Editing a nanobody against ParE

The starting design was a 122-residue nanobody, modeled with its three CDR loops and part of its framework against the plasmid stabilization system protein ParE from Flavobacteriaceae. The structures were predictions, and every effect on binding was judged from those computed interfaces, with nothing measured.

Target sequence: MEEVIWTEIAVNDIKIIWQFYAEKDLVVANKIVDKIYLTGKNIKYPQQYQIDETLGLPFRRMIVMHFKLIYIEFENKILITNVFDTRQDPSKLKL

Starting nanobody: QVQLQESGGGLVQAGGSLRLSCAASGNTSDILYMGWYRQAPGKERELVAGILDVGVTNYADSVKGRFTISRDNAKNTVYLQMNSLKPEDTAVYYCAVVILRYGRFRTLDKYWGQGTQVTVSS

Backbone model:
């Protein structure tokens, strides 16, 4: 299993997501964050998911629920750089 | 409103070295990633090397050990030191940057330079 590292930016993205959902329902917020972390942690191979169509290599993406995780491969490790909410502005997903 | 200015390309004999530079100007706060790509005639553009704001680097297998990427965050400039050049390194080299934008919605915006020719003669 490849080591998965979360950047400070990615961790902050997750905190913002948690805050948004926690205002309505703490149990839902925790479930979302747990799902994001579990899914990202389970990336096993650098090329497991698609190259991000807008950013191109080295950026790859995976979708968990309605969130997009952006990651790169680095020295046989996986570095998750960003987590985006895909429901906010569809025009921004053209990156 | 981001401009990238590449420099340092040229003609060099096999085994030689070149250093490419790319300076970003304009609306350049929060440059997440700077990278070098190349395109030889009749081929698709390919990743050569990239570097994140925190110094993490990535290289194509074909250039590992010969090329070194670095960046100067104060100058918003990325460099590619190319050593032990081979004729197959001949291509137009492009700089690209990815910028994290903080607006109503956070986005990743990508910008490309115009390219600089590198030609390696045998």
């Amino acid at each position: 299993m490849e080591e998965v590292i979360w950047t400070e930016i990615a961790v902050n993205d997750i905190k913002i997501i948690w805050q948004f959902y926690a205002e309505k329902d703490l149990v839902v917020a925790n479930k979302i964050v747990d799902k994001i972390y579990l899914t990202g942690k389970n990336i096993k191979y650098p090329q497991q998911y698609q190259i991000d169509e807008t950013l191109g290599l080295p950026f790859r993406r995976m979708i968990v629920m309605h969130f997009k995780l952006i990651y790169i491969e680095f020295e046989n490790k996986i570095l998750i750089t960003n987590v985006f909410d895909t429901r906010q502005d569809p025009s921004k997903l053209k990156l | 409103q981001v401009q990238l200015q590449e420099s340092g390309g040229g003609l060099v004999q096999a085994g030689g070295s070149l250093r490419l530079s790319c300076a970003a100007s304009g609306n350049t706060s929060d440059i997440l990633y700077m990278g070098w790509y190349r395109q030889a005639p009749g081929k698709e553009r390919e990743l050569v090397a990239g570097i994140l704001d925190v110094g993490v680097t990535n290289y194509a297998d074909s250039v590992k050990g010969r090329f070194t990427i670095s960046r100067d965050n104060a100058k918003n400039t990325v460099y590619l030191q190319m050593n032990s050049l081979k004729p197959e390194d001949t291509a137009v080299y492009y700089c690209a940057v990815v910028i994290l934008r903080y607006g109503r919605f956070r986005t990743l915006d990508k910008y490309w330079g115009q390219g600089t020719q590198v030609t390696v003669s045998s």

Numbering runs sequentially along each chain and follows no antibody scheme. The nanobody's Y33, Y37, L47, V98 and K110 gathered around the target loop from L55 to F59, with Y37 and K110 hydrogen-bonding to its backbone. In CDR2, L52, V56 and N58 met the target strand from I72 to F74. In CDR3, L108 rested on target L55, N82 and F84, R106 formed a salt bridge with target D13, and F105 and T107 lay along target Q88 to K92. Each round edited the best design so far, called the parent.

Round 1. Think of L32S with L108I as a predicted downgrade to binding. In the parent, L32 of CDR1 only grazed target I9, F59 and N82, while L108 sat firmly against target L55, N82 and F84. The variant could not be placed reliably, so there were no new contacts to read. Either shortening residue 32 or moving the branch point of residue 108 could have cost surface, and the parent stayed.

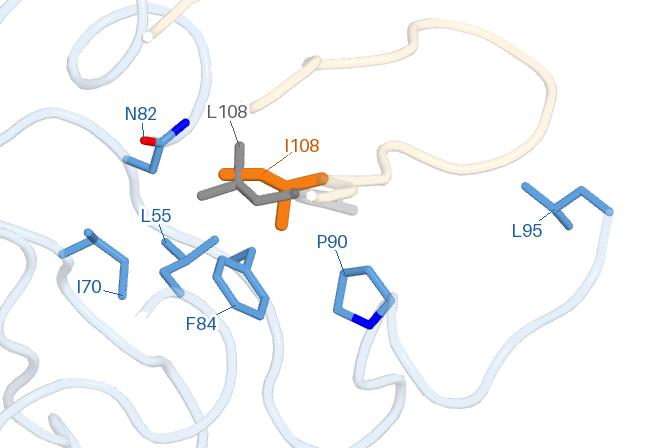
L108I near target L55, I70, N82 and F84, with the old side chain gray, the new one orange and target residues blue. Each close-up shows one of several predicted models, with close polar atoms joined by dashes; the discussion ignores those that don't recur across predictions.

Round 2. What was modeled here was T57N, and it appeared to leave binding unaffected. Threonine and asparagine at this CDR2 position both just brushed target F74. Exchanging small polar side chains at the rim probably gave the target little to notice, and the edit was not kept.

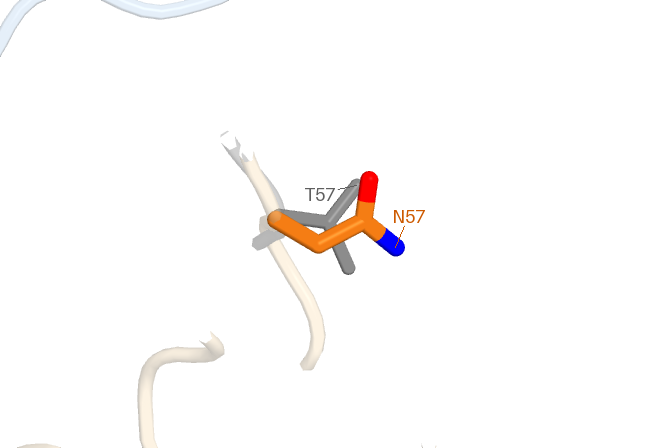
T57N, with no target residue close enough to be drawn.

Round 3. In the presence of Y33W and N58L, predicted binding appeared enhanced. The tryptophan in CDR1 covered target P58 and F59, as the tyrosine had. In CDR2, residue 58 traded a hydrogen bond to the backbone of target E73 for nonpolar contact with target P58 and F74. Binder L32 also settled against target F59, while binder L47 left target L57. A patch of proline and aromatic rings plausibly suited the more hydrophobic pair, though their shares could not be separated. Both edits were carried forward.

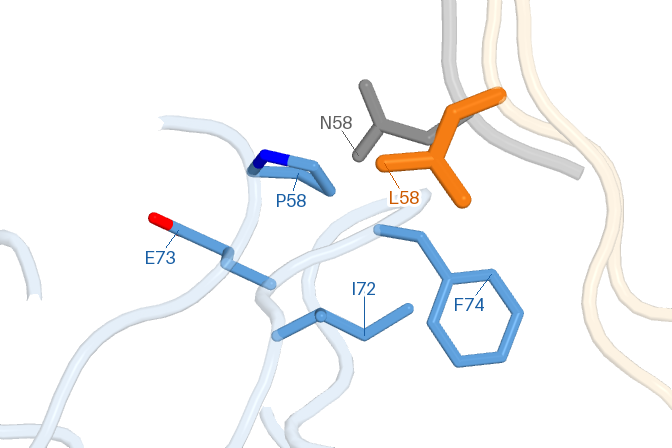
N58L beside target P58, I72, E73 and F74.

Round 4. The L58E substitution reduced predicted affinity for the target. The leucine had lain against target P58 and F74, whereas the glutamate gave no dependable model of the complex. A carboxylate would be poorly solvated on that nonpolar patch and might also be repelled by target E73. The parent kept its leucine.

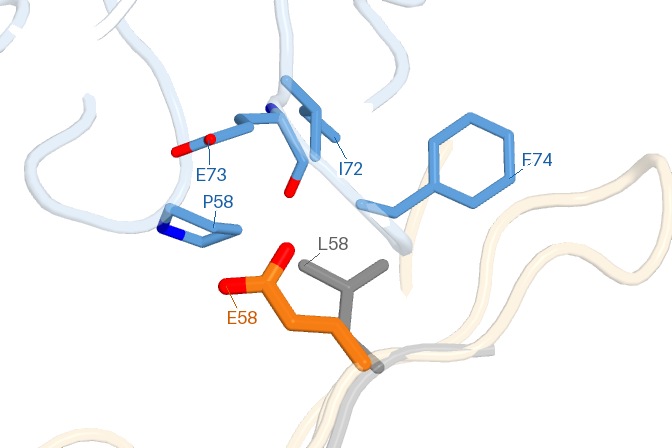
L58E with target P58, I72, E73 and F74.

Round 5. Think of L58A with L108I as a large downgrade to modeled binding. Binder L58 had covered target P58 and F74, and binder L108 had nestled among target L55, I70, N82 and F84. The variant's placement was too uncertain to interpret. Alanine would leave its patch largely bare, and L108I had now appeared in two unfavorable pairs, but neither edit was tested alone. Both were dropped.

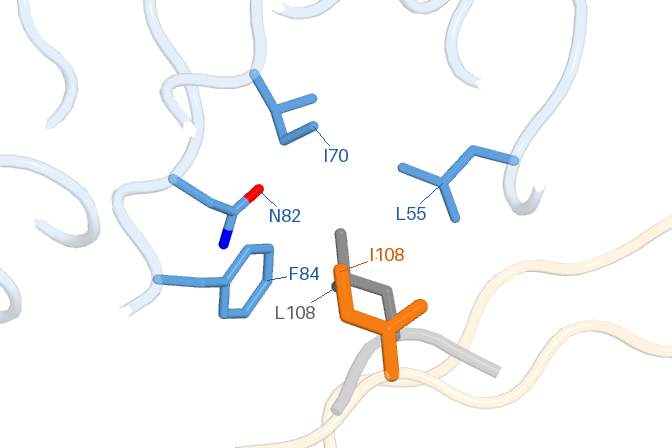
L108I among target L55, I70, N82 and F84.

Round 6. The edit modeled next was L100Y, and it appeared to enhance binding. Leucine at this CDR3 position had touched I9 on a target helix. Tyrosine preserved that contact and added a hydrogen bond to target D13, one turn along. The ring and hydroxyl seemed well matched to a helix face with a hydrophobic residue beside an acidic one, and Y100 entered the parent.

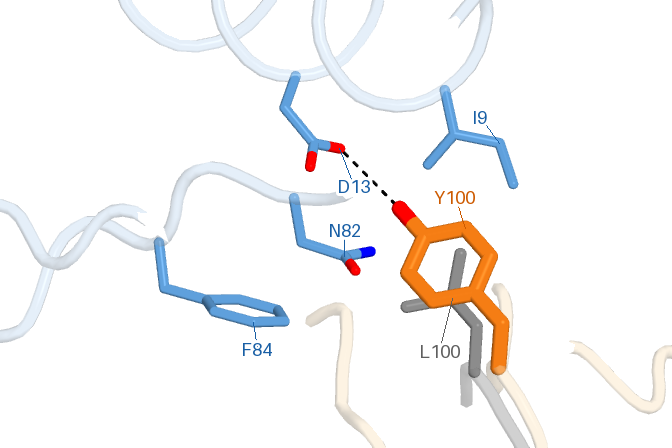
L100Y near target I9, D13, N82 and F84.

Round 7. With L52S present, computed binding appeared diminished. The CDR2 leucine had leaned on target I72, but the serine only skimmed target L79. Neighbors picked up contacts: binder W33 with target I72, L32 with target T81, and V56 with target L79. These apparently did not make up for losing a nonpolar side chain against the target's sheet, so L52 stayed.

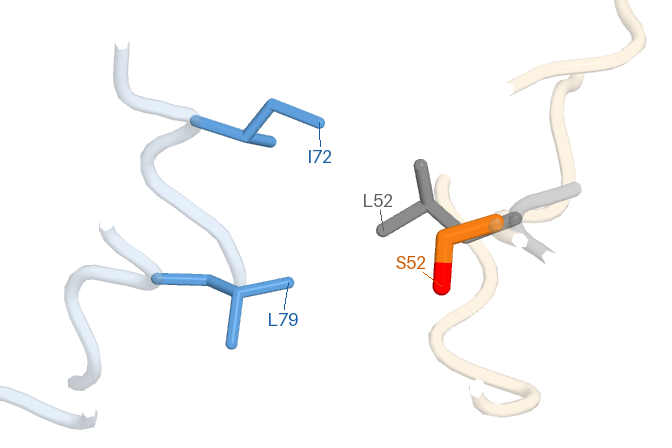
L52S with target I72 and L79.

Round 8. The K110W substitution sharply reduced predicted affinity. Like the lysine, the tryptophan lay against target L55 and hydrogen-bonded to its backbone, and it also reached target F59. However, binder V98 lost target L55 and binder F105 lost target Q88. The rigid ring may have displaced the rest of CDR3 where a slender, flexible lysine had fitted. The parent was unchanged.

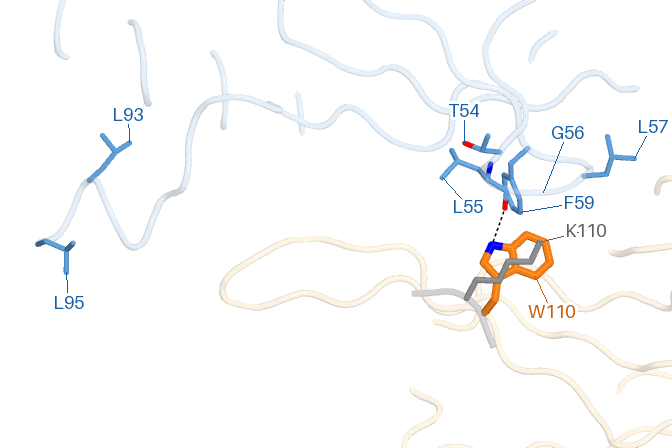
K110W by target T54, L55, G56, L57 and F59.

Round 9. Think of L52F as a severe downgrade to predicted binding. The leucine had rested on target I72, and with phenylalanine no trustworthy arrangement emerged. Taken with the serine result, this suggested that the site preferred a medium-sized aliphatic group, although there were no new contacts to confirm crowding. L52 was retained.

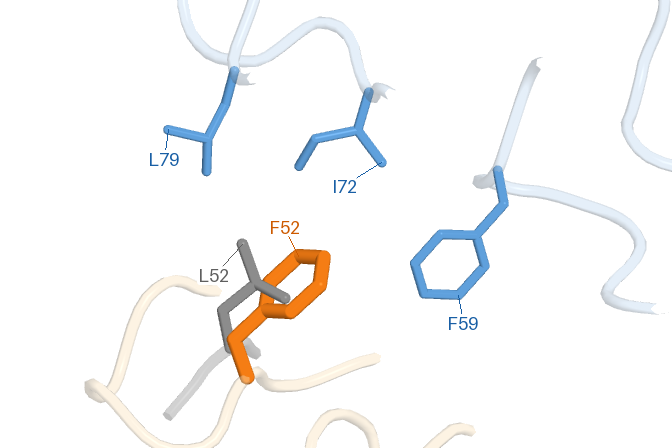
L52F near target F59, I72 and L79.

Round 10. What was modeled in this case was L108F with K110I, and it appeared to impair binding greatly. F108 met the same target residues as the leucine: L55, I70, N82 and F84. I110 touched target T54 and L55 but lacked the lysine's hydrogen bond to the L55 backbone, while binder Y100 gained contact with target N82. The missing bond or the extra bulk at 108 could have been responsible. Neither edit was kept.

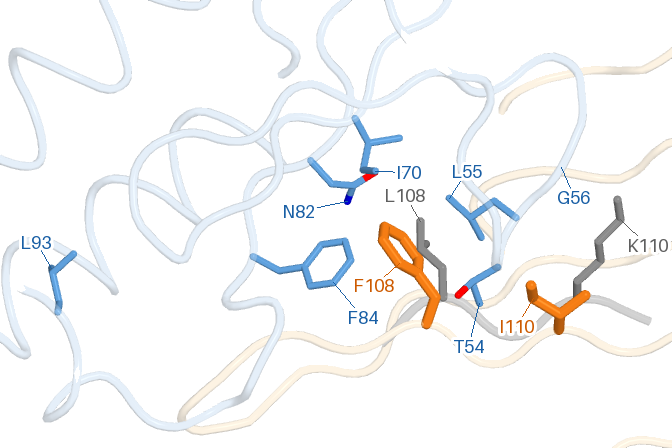
L108F and K110I with target T54, L55, I70, N82 and F84.

Round 11. In the presence of F105W, L108M, D109N and Y111L, all in CDR3, modeled binding appeared weaker. W105 held the phenylalanine's contacts with target Q88 and D89 but lost P90. M108 held target L55, N82 and F84 but lost I70. Residues 109 and 111 did not consistently engage the target before or after. The thinner nonpolar contact may have mattered, despite binder Y100 reaching target N82, and the set was discarded.

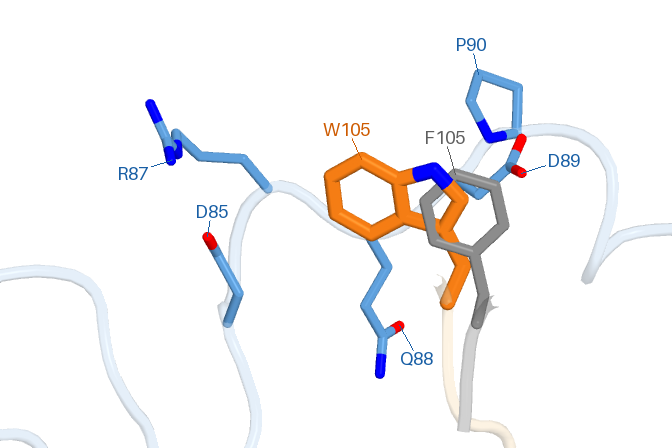
F105W alongside target R87, Q88, D89 and P90.

Round 12. The L32Q substitution enhanced predicted affinity. The leucine had lain on target F59, whereas glutamine lay against target I9 and hydrogen-bonded to target N82. Binder R106 also drew closer to target D13 and gained a hydrogen bond to the backbone of target V83. Glutamine probably offered both the reach and the amide needed where nonpolar surface met an asparagine. This variant became the parent.

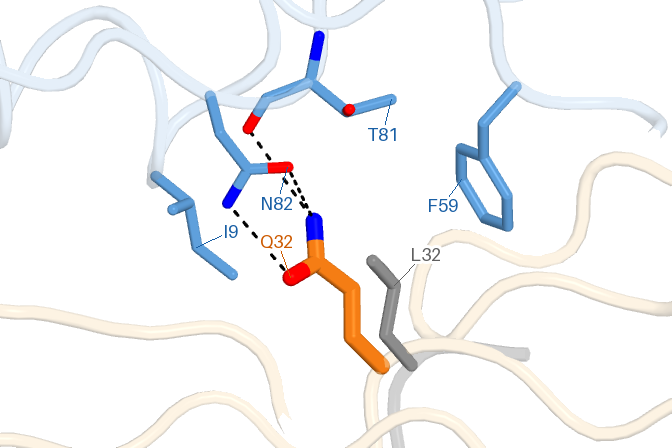
L32Q among target I9, F59, T81 and N82.

Round 13. Think of F105Y as a neutral edit for predicted binding. In this parent the phenylalanine made only glancing contact with target Q88, and tyrosine sat more fully against it. Closer contact with this loop residue apparently counted for little by itself, and the edit was not adopted.

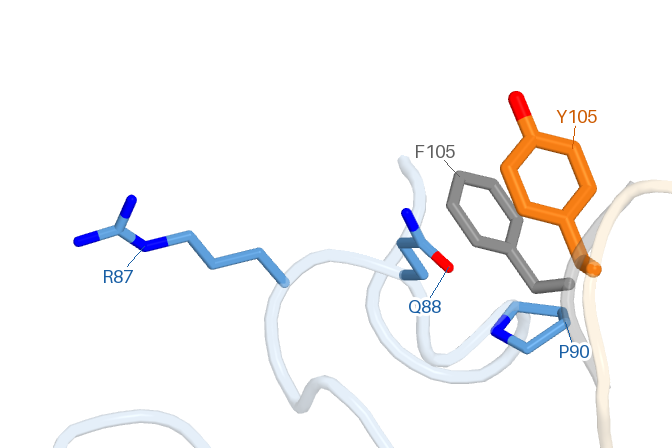
F105Y near target R87, Q88 and P90.

Round 14. T107Y was modeled next, and it appeared to make no real difference to binding. The CDR3 threonine had grazed target F84, and the tyrosine grazed target F84 and K92. The larger ring seemed to find no surface to settle into, so T107 remained.

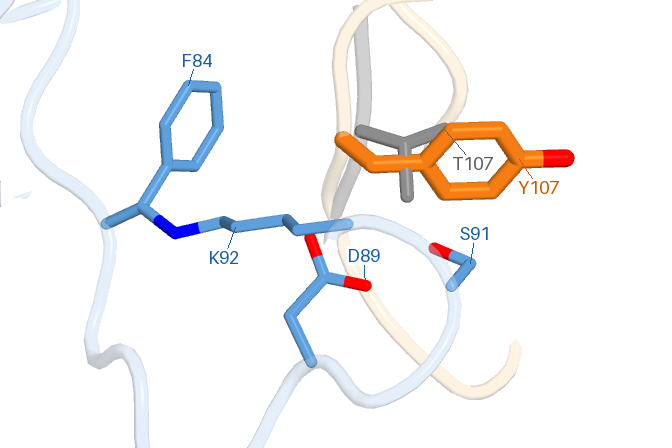
T107Y with target F84, D89, S91 and K92.

Round 15. With D53K, L58I, Y100S and F105H together, predicted binding appeared greatly diminished. K53 lost the aspartate's faint contact with target I9, while I58 matched the leucine on target P58, I72 and F74. S100 gave up the tyrosine's contacts with target I9 and F84 and its hydrogen bond to D13. H105 gained a hydrogen bond to target Q88, but binder Q32 and R106 lost theirs to target N82 and V83. Removing Y100 was a likely contributor, given round 6, but was not isolated. The parent stood.

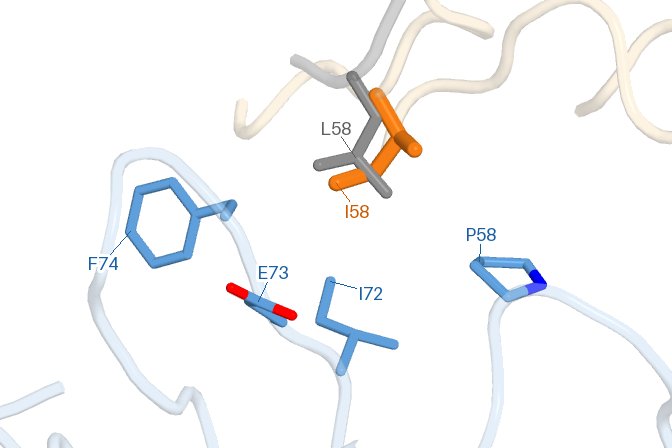
L58I beside target P58, I72, E73 and F74.

Round 16. The combination of L52F, D53N, F105M and R106Y strongly reduced computed affinity. F52 spread from target I72 onto F59 and T81, N53 stayed marginal at target I9, and M105 lay more closely against target Q88. Y106 still covered target D13, I16 and F84, but exchanged the arginine's salt bridge to D13 and hydrogen bond to the V83 backbone for a hydrogen bond to target N12. Since L52F had fared badly alone, the loss could not be pinned on the missing charge. None of these edits was kept.

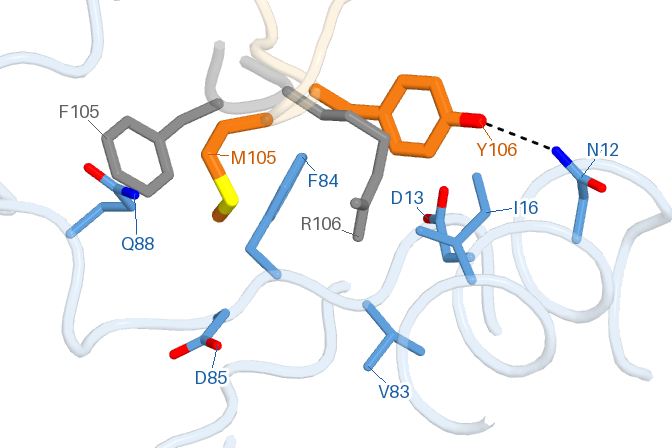
R106Y and F105M with target N12, D13, I16, V83, F84 and Q88.

Round 17. Think of L58N with Y100L, both returns to starting residues, as a downgrade to predicted binding. N58 recovered its hydrogen bond to the target E73 backbone but left target P58, I72 and F74. L100 held target I9 and lost D13 and F84. Binder L47 and V98 picked up target L57 and F59, respectively, while R106 lost its bond to target V83. The result agreed with rounds 3 and 6, and the parent kept L58 and Y100.

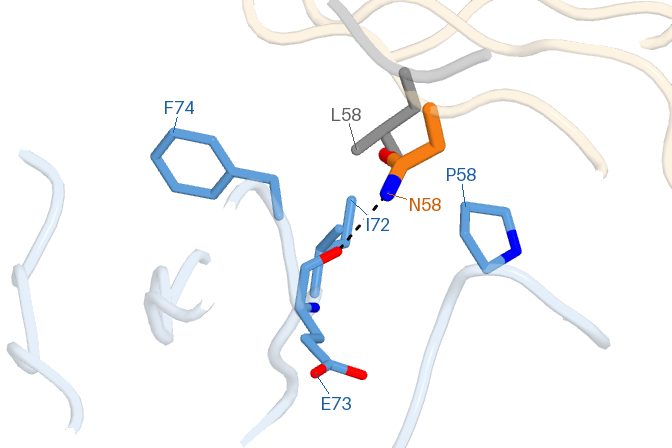
L58N near target P58, I72, E73 and F74.

Round 18. What was modeled here was V54I, V98I, Y102R and F105Y, and the set appeared to enhance binding. I98 extended the valine's contact from target L55 to F59, and Y105 went from a light touch on target Q88 to lying against Q88 and P90. I54 skimmed target T7 as well as L79, and R102 brushed target N12, where the tyrosine had made no lasting contact. Meanwhile, binder L52, Y100 and R106 loosened from target I72, F84 and D13, respectively. These mixed changes did not single out a cause, and all four edits were carried forward.

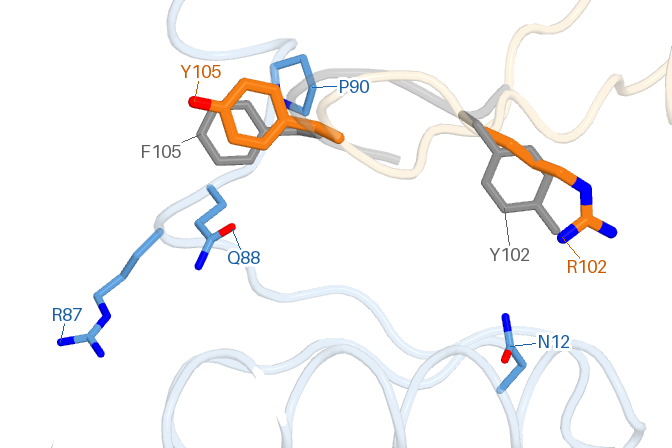
F105Y and Y102R with target N12, R87, Q88 and P90.

Round 19. In the presence of I54V, I98V, Y105F and T107S, predicted binding appeared unaffected. V54 lost its trace of contact with target T7, V98 held target L55 without F59, F105 still covered target Q88 and P90, and S107 grazed target F84 but no longer P90. The contacts loosened in round 18 returned, while binder R106 left target I16. Undoing three of that round's edits at no clear cost pointed tentatively to R102, though T107S clouded the comparison and R102's slight contact explained little. The parent was retained.

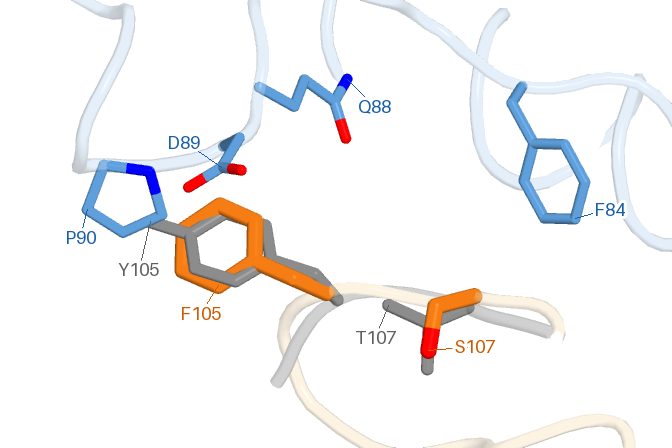
Y105F and T107S with target F84, Q88, D89 and P90.

The best design overall came from round 18 and carried L32Q, Y33W, V54I, N58L, V98I, L100Y, Y102R and F105Y. Its interface was confidently modeled, and its predicted binding was far better than the starting design's.

Final nanobody: QVQLQESGGGLVQAGGSLRLSCAASGNTSDIQWMGWYRQAPGKERELVAGILDIGVTLYADSVKGRFTISRDNAKNTVYLQMNSLKPEDTAVYYCAVIIYRRGRYRTLDKYWGQGTQVTVSS

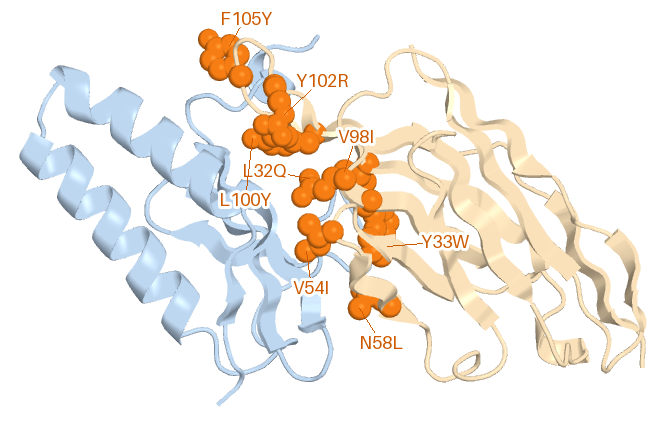
The whole final complex, with the target pale blue, the binder pale orange and side chains that differ from the start as orange spheres.

For this target, the predictions favored nonpolar coverage of the L55 to F59 loop and the neighboring strands. On the binder, that meant an aromatic residue at 33 over target P58 and F59, leucine at 58 against target P58 and F74, valine or isoleucine at 98 on target L55, and leucine at 52 near target I72. Binder Y37 and K110 held the loop's backbone. Leucine also remained the choice at 108, against target L55, N82 and F84, although its replacements were only tried alongside other edits.

The clearest predicted gains from single edits paired nonpolar contact with a polar tip: binder Q32 on target I9 with a hydrogen bond to N82, and binder Y100 on target I9 with a hydrogen bond to D13. Binder R106, by target D13, I16 and F84, was worth retaining on weaker evidence. At the rim, binder positions 57 and 107 tolerated the changes tried, and 105 accepted phenylalanine or tyrosine. The models argued against an acid at binder position 58, serine or phenylalanine at 52, and tryptophan at 110, where touching more of the target did not mean better predicted binding.